# Fitting a nanobody to a ribonuclease P protein

A phenylalanine sits on a helix of the ribonuclease P protein component from Cyclobacterium, an oily ring at a site otherwise rich in lysine and arginine. That site was the target of a nanobody (VHH), which a script altered round by round, always working from the best design so far, the parent. Every structure and binding effect here was computed, not measured.

Target sequence: MRNCKFSKDERLHSKKSIKELFDKGSSFFLYPFKVICLDQEAAAENQILVSVSKRKLRKAVHRNYIKRRVKEAYRLNKFLLEEPGVTKKLIALVYVSQELMGYHKIEPKVKKILQKIPKAKFPKNE

Starting nanobody: DVQLQESGGGLVQAGGSLRLSCAASGSDGDDFEVGWWRQAPGKEREFVARIILDEFTDLADSVKGRFTISIDSAENTLALQMNRLKPEDTAVYYCFADFFGVYWGQGTQVTVSS

A model of the two together, with the target as the first chain:
């Protein structure tokens, strides 16, 4: 059975870790997301930050609309990150579109991103 | 493609304040990281402050408690409020932004007299 819980420990909120992710991480683009990743060699869980560009979506209600759908798509599909021998990651999903995409558009994109992450090599967090 | 324009530099007495601004033009790309670096005569360019994802601030230890970095959403400009200025803060201040590549402004001179 898939684990669909999205606990506090899976949320990236540490200023130190966010700074390290942006200093040392590597990125790729899959519209509408810029994805930044960094390996966490000794970590117990993947940690994710979901961000929505204030320049693209200026109203907070629109940004919260997108954040909720991205987080739900992640929660239901994060099992795709659970590959044998794959190191836990710090992950940022940054939504960079002006479009207010519904869940049916967001979910396939998040799913494809989560399939790609375990197959890629990322820098390790010291 | 992206052009950054600084303003607000000048001459100020020690203990005084200045507010720098940086406006972006040319590209409406997302700002993953925006901030300020500075370069004093004879020194390498050094980090001052940044905002990551419009939310997470990071300041160099030498300016913590004195400088504040912010984004003015109405004008879509990056600002650096510099208080309790010291002669050691004298430098050319550069705005930077990351829009799928790092862009720099041309710099604005800040001079702090004793």

Numbering runs sequentially along each chain, without an antibody scheme, and substitutions always refer to the binder.

At the start, the binder's CDR1 loop lay against the target's Ser53, Arg55 and Lys56 and reached its strands. CDR2 covered the target helix bearing Ile18, Lys19, Phe22 and Asp23, while CDR3 met target Phe29 and Lys34.

## Round 1: D54E and F100L

With D54E in CDR2 and F100L in CDR3, computed binding went up, and the variant became the parent. Glu54 stayed against target Lys54 and hydrogen-bonded to its backbone. Leu100 kept contact with target Phe29 but not Lys34, which gained a salt bridge to binder Asp98. Neither substitution could be credited separately.

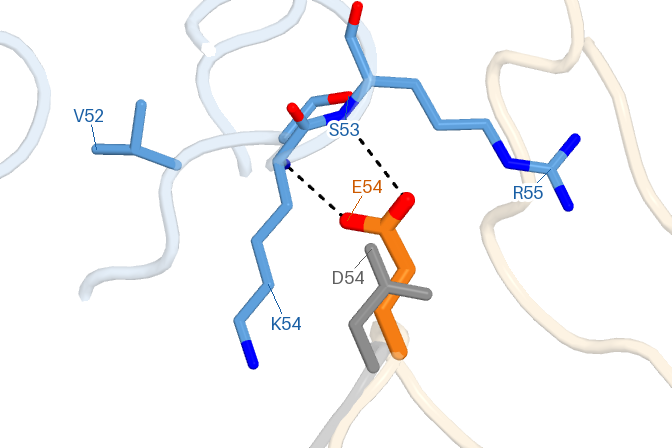
D54E near target Ser53, Lys54 and Arg55, with the old side chain in gray, the new one in orange and target residues in blue. Each close-up shows one of several predicted models, with close polar atoms joined by dashes; some don't hold up in repeat predictions, and the text doesn't count them.

## Round 2: F56S

F56S, in CDR2, was computed to be strongly unfavorable. Phe56 had rested against target Ile18, and with serine the complex could not be modelled reliably. A small polar side chain probably left that hydrophobic spot uncovered.

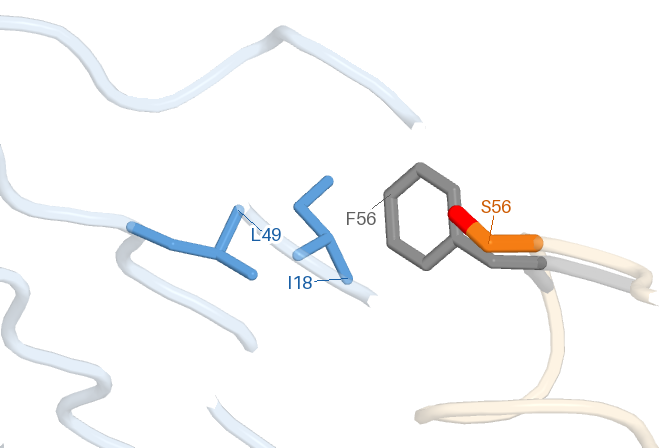
F56S beside target Ile18 and Leu49.

## Round 3: R50L, F56V and D58S

Combining R50L, F56V and D58S in CDR2 sent computed binding sharply down. In the parent, Arg50 formed a salt bridge with target Asp23, Phe56 met Ile18, and Asp58 lay along Lys19. No trustworthy binding arrangement emerged, perhaps because so much of the hold on the helix changed at once.

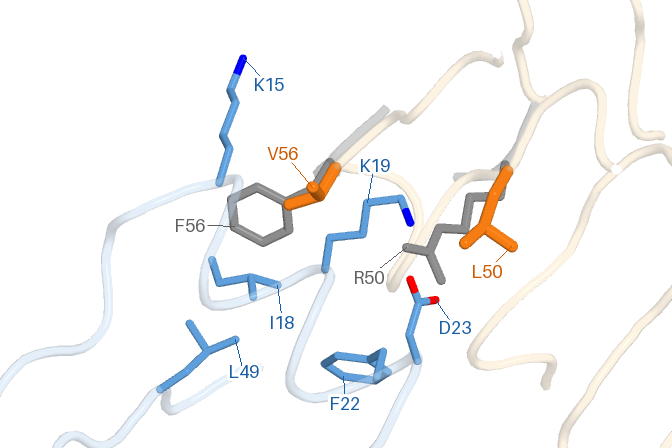
F56V and R50L with target Ile18, Lys19, Phe22 and Asp23.

## Round 4: E54Y

E54Y left computed binding essentially unchanged, so glutamate stayed. Tyrosine gave up the hydrogen bond to the backbone of target Lys54 but leaned against both Lys54 and Arg55. The added surface may have offset the lost bond.

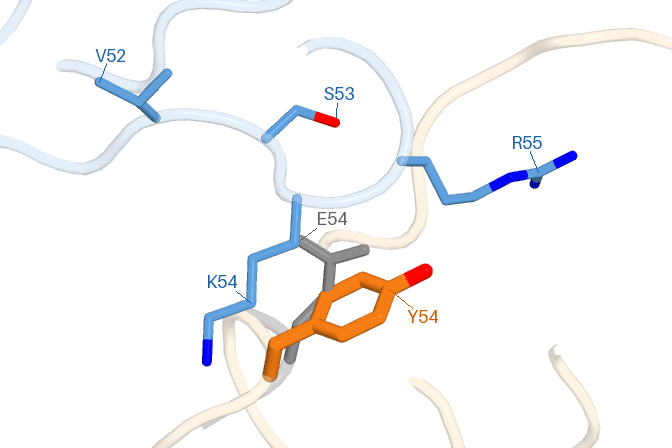
E54Y next to target Lys54 and Arg55.

## Round 5: F32N, E54D and F56Y

F32N in CDR1, with E54D and F56Y in CDR2, was computed to be unfavorable. Asn32 retained target Phe22 and Lys34 but lost the ring's reach to Ile36 and Val94. Asp54 only grazed target Lys54, while Tyr56 still met Ile18. The thinner contacts at 32 and 54 were both plausible causes.

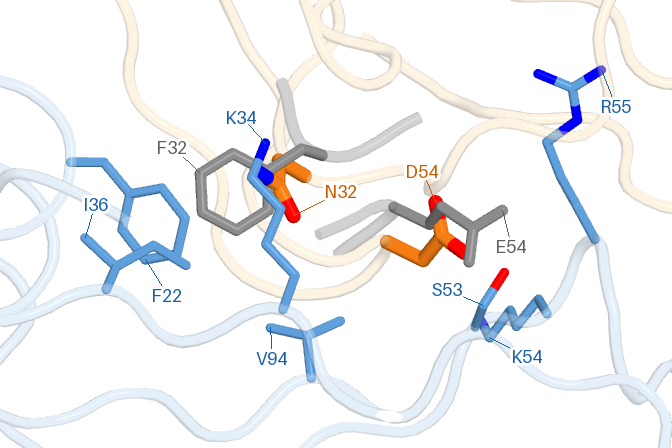
F32N and E54D with target Phe22, Lys34, Ile36, Lys54 and Val94.

## Round 6: F56L

Computed binding rose with F56L, which was carried forward. Where phenylalanine had engaged only target Ile18, leucine also nestled against Lys15 and Lys19. Lysine has a long hydrocarbon stem beneath its charge, and a flexible aliphatic side chain apparently fitted among these stems better than a flat ring.

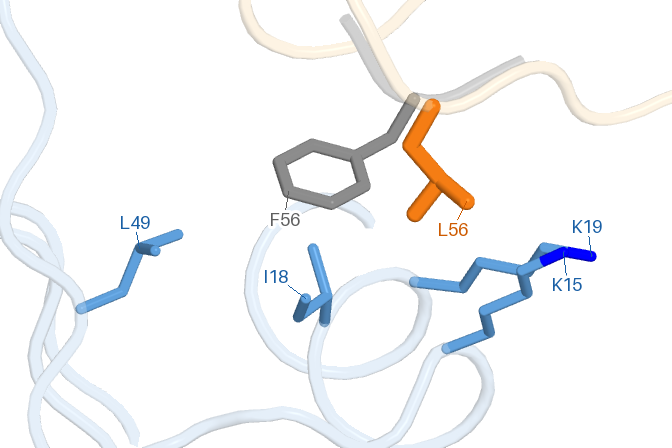
F56L among target Lys15, Ile18 and Lys19.

## Round 7: E33D

Shortening a CDR1 acid through E33D lowered computed binding. Asp33 pressed against target Phe22, which glutamate had merely brushed, and binder Asp31 stopped resting on target Arg55. A carboxylate may be a poor neighbor for an aromatic face.

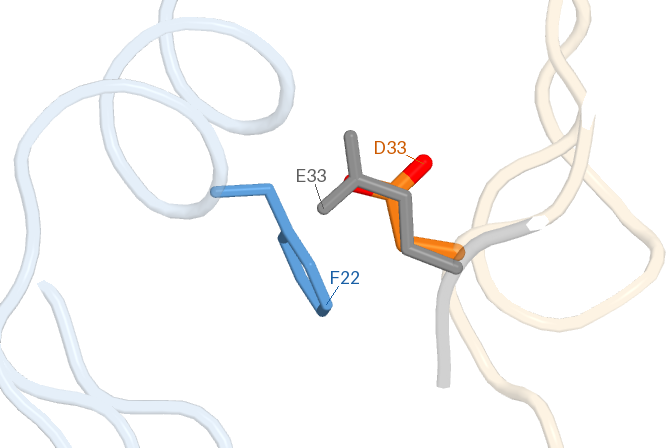
E33D beside target Phe22.

## Round 8: D58K

The CDR2 charge reversal D58K was computed to be highly unfavorable. In this parent, Asp58 formed a salt bridge with target Lys19. Lysine would set like charges together, a likely reason the model found no dependable placement for the binder.

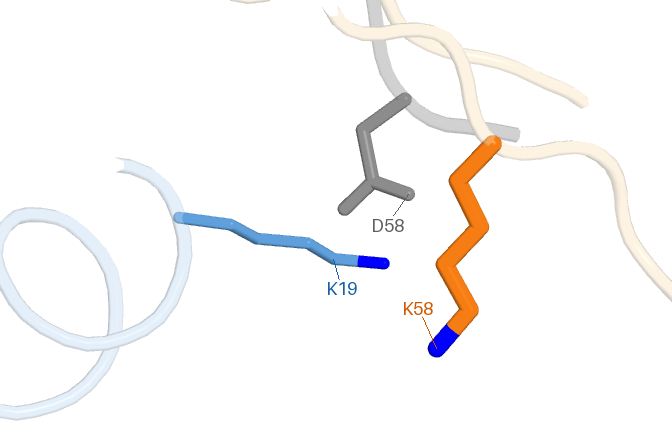
D58K near target Lys19.

## Round 9: G29D, F32D and E33D

When G29D, F32D and E33D entered CDR1 together, computed binding fell steeply. Asp29 made a backbone hydrogen bond to target Arg55, but Asp32 only skimmed Lys34, Val94 and Val96, where phenylalanine had sat firmly. The salt bridges from binder Asp31 to target Arg55 and binder Arg50 to target Asp23 also vanished. Crowding acids into an already acidic loop may have unsettled it.

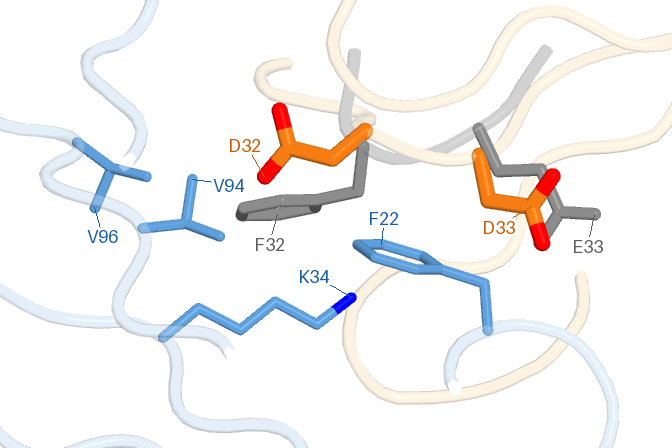
F32D and E33D with target Phe22, Lys34, Val94 and Val96.

## Round 10: G29D and F32D

The pair G29D and F32D was computed to be unfavorable. Asp29 found no lasting partner. Asp32 touched target Phe22 and formed a salt bridge with Lys34, but abandoned Val94 and Val96, and binder Asp31 loosened against target Arg55. The new ion pair seemingly did not cover those losses.

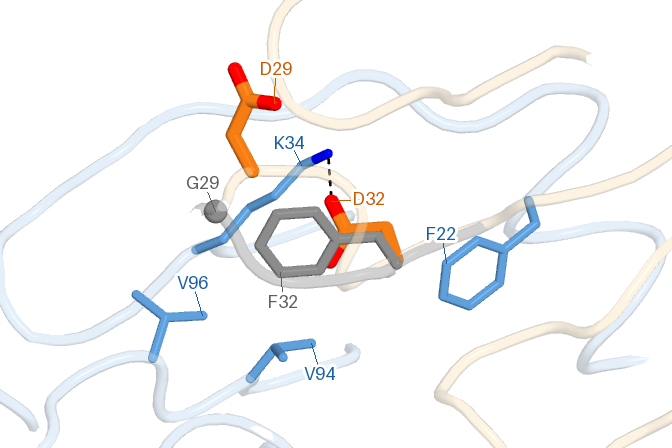
F32D and G29D, shown with target Phe22, Lys34, Val94 and Val96.

## Round 11: F32D, E33D and V34I

Computed binding dropped with the CDR1 set F32D, E33D and V34I. Asp32 again exchanged the target's valines for a salt bridge to Lys34. Binder position 34 stayed clear of the target with either side chain, while binder Arg50 lost its bridge to target Asp23.

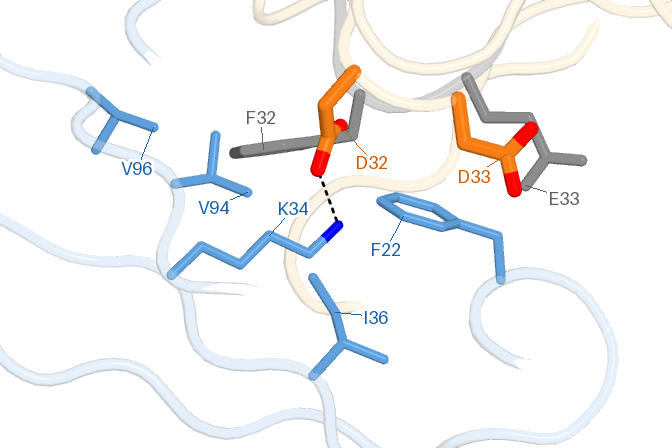
F32D and E33D near target Phe22, Lys34, Ile36 and Val94.

## Round 12: F32D and E33D

F32D and E33D by themselves were also computed to be unfavorable. Both aspartates lay against target Phe22. Asp32 paired with target Lys34 as binder Asp98 let go of it, so one salt bridge effectively replaced another. Since E33D alone had lowered computed binding, the part played by F32D remained unclear.

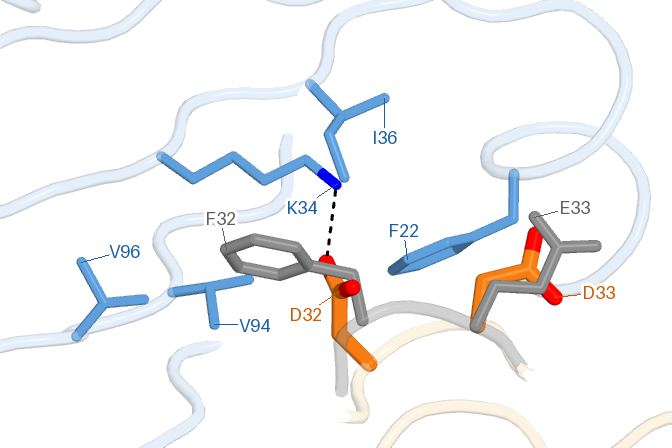
F32D and E33D beside target Phe22, Lys34 and Val96.

## Round 13: L56R

L56R, in CDR2, drove computed binding far down, and the complex had no reliable predicted geometry. Leucine had occupied the space by target Lys15, Ile18 and Lys19. Arginine presumably brought an unwelcome positive charge between those lysines.

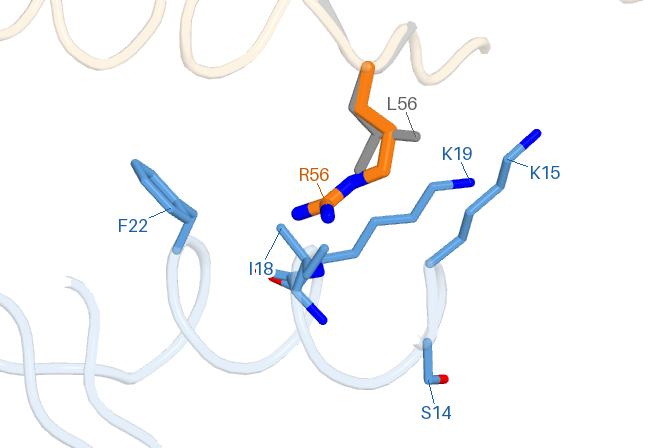
L56R laid onto the earlier design's pose, near target Lys15, Ile18 and Lys19.

## Round 14: D31R and F32D

D31R and F32D in CDR1 were computed to be favorable together, making a new parent. Arg31 still lay along target Arg55, although a salt bridge had become a close meeting of like charges. Asp32 bridged to target Lys34 in place of binder Asp98. Binder Asp28 and Asp30 gained salt bridges to target Arg55 and Lys56, respectively.

Earlier F32D variants had all made the loop more acidic. This pair made it less so, which may have helped it settle, but neither substitution was tested alone.

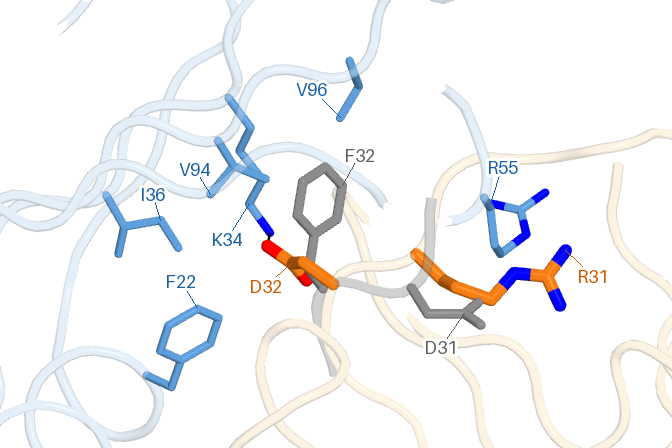
F32D and D31R with target Phe22, Lys34 and Arg55.

## Round 15: T57I, D98S and G101S

T57I in CDR2, plus D98S and G101S in CDR3, raised computed binding, and all were kept. Thr57 had only brushed target Lys19, whereas Ile57 made a backbone hydrogen bond to target Lys15. Positions 98 and 101 had no persistent target contact before or after. The bond suggested a subtle loop adjustment, though the gain could not be assigned to one substitution.

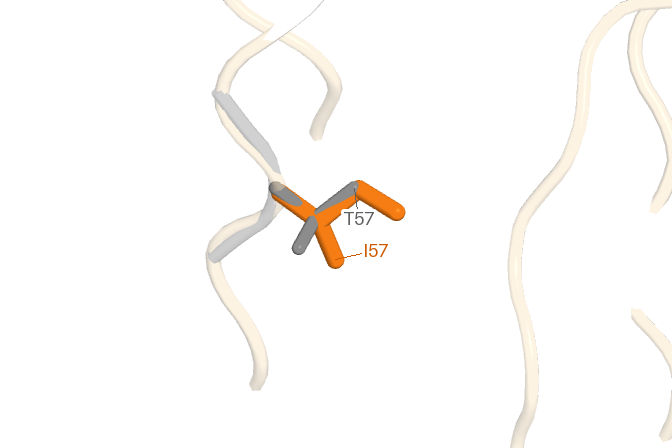
T57I, with no target residue close enough to be drawn.

## Round 16: D28W and L56V

Computed binding went down with D28W in CDR1 and L56V in CDR2. Trp28 lay against target Arg55 but could not reproduce aspartate's salt bridge. Val56 still reached target Lys15 and Ile18, while binder Glu54 lost a hydrogen bond to the backbone of target Arg55. A weaker hold on that arginine was one possible explanation.

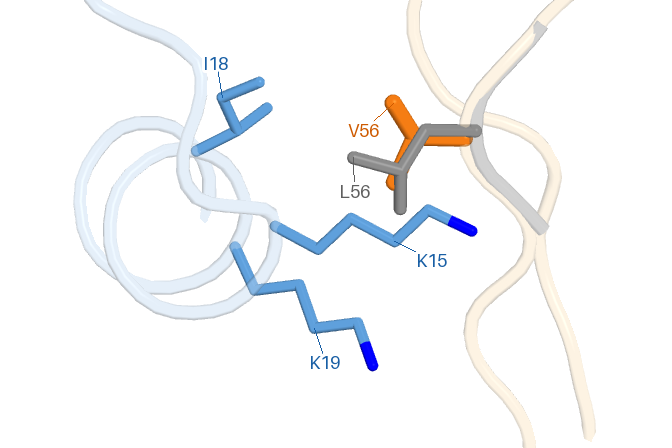
L56V beside target Lys15, Ile18 and Lys19.

## Round 17: R31G, L53A and L56V

R31G in CDR1, joined by L53A and L56V in CDR2, was computed to be very unfavorable. Gly31 lost touch with target Arg55, while Val56 kept its neighbors. Leu53 had nestled among target Phe22, Leu49, Ser51 and Val94, but alanine offered only a backbone hydrogen bond to Ser51. Emptying that largely hydrophobic hollow was probably costly, though it was not tested separately.

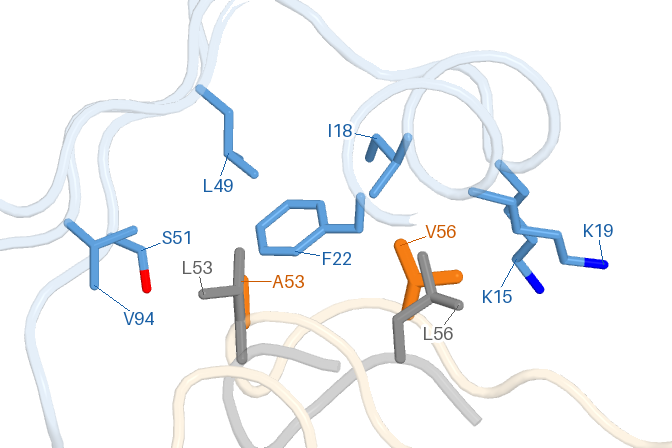
L53A and L56V with target Ile18, Phe22, Leu49, Ser51 and Val94.

## Round 18: D32R and I52L

With D32R in CDR1 and I52L in CDR2, computed binding plunged. Leu52 preserved isoleucine's contacts with target Lys19 and Phe22. Arg32, however, left target Phe22 and the Lys34 salt bridge for Ser53 and Val94, and binder Phe99 lost its hold on target Phe29, Lys34 and Val96. Repulsion from Lys34 may have set off this rearrangement.

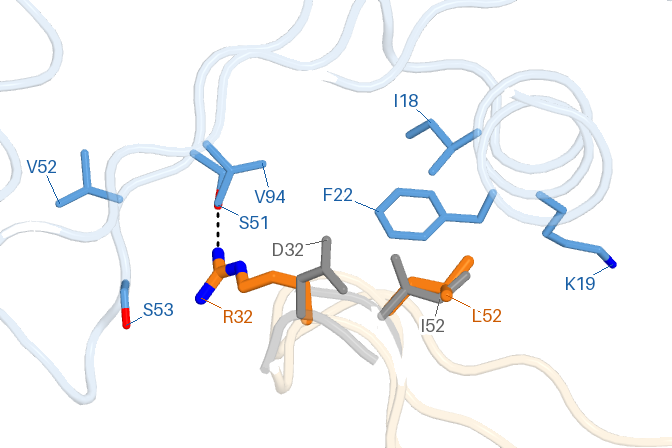
D32R and I52L with target Lys19, Phe22, Ser53 and Val94.

## What this target wants from a binder

The best design came from round 15 and carried D31R, F32D, D54E, F56L, T57I, D98S, F100L and G101S. Its interface was modelled confidently, and its predicted binding was far better than that of the starting nanobody.

Final nanobody: DVQLQESGGGLVQAGGSLRLSCAASGSDGDRDEVGWWRQAPGKEREFVARIILEELIDLADSVKGRFTISIDSAENTLALQMNRLKPEDTAVYYCFASFLSVYWGQGTQVTVSS

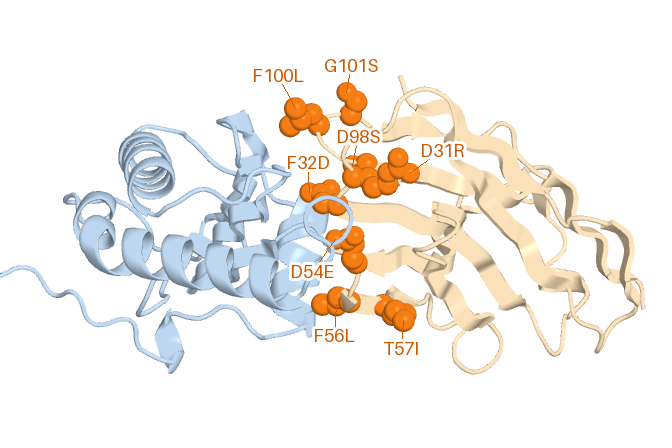
The final complex, with the target in pale blue, the binder in pale orange and the side chains that differ from the start as orange spheres.

The predictions favored a hydrophobic center. Binder Ile52 and Leu53 covered target Phe22, with Leu53 extending to Leu49 and Val94, while binder Phe99 and Leu100 covered target Phe29 and Lys34. At binder position 56, beside target Ile18, leucine was computed to outperform phenylalanine, serine and arginine.

Around that center, they favored well-placed charges. Binder Asp28, Asp30, Asp32 and Asp58 paired with target Arg55, Lys56, Lys34 and Lys19, respectively, and binder Arg50 paired with target Asp23. Asp32 was favored only in combination with Arg31, while position 54 accepted glutamate or tyrosine.

The predictions argued against a positive charge at 56 or 58, serine at 56 and aspartate at 33. With less certainty, because other substitutions came along, they also discouraged arginine at 32, shrinking Leu53, and adding net negative charge to CDR1, however basic the target's surface.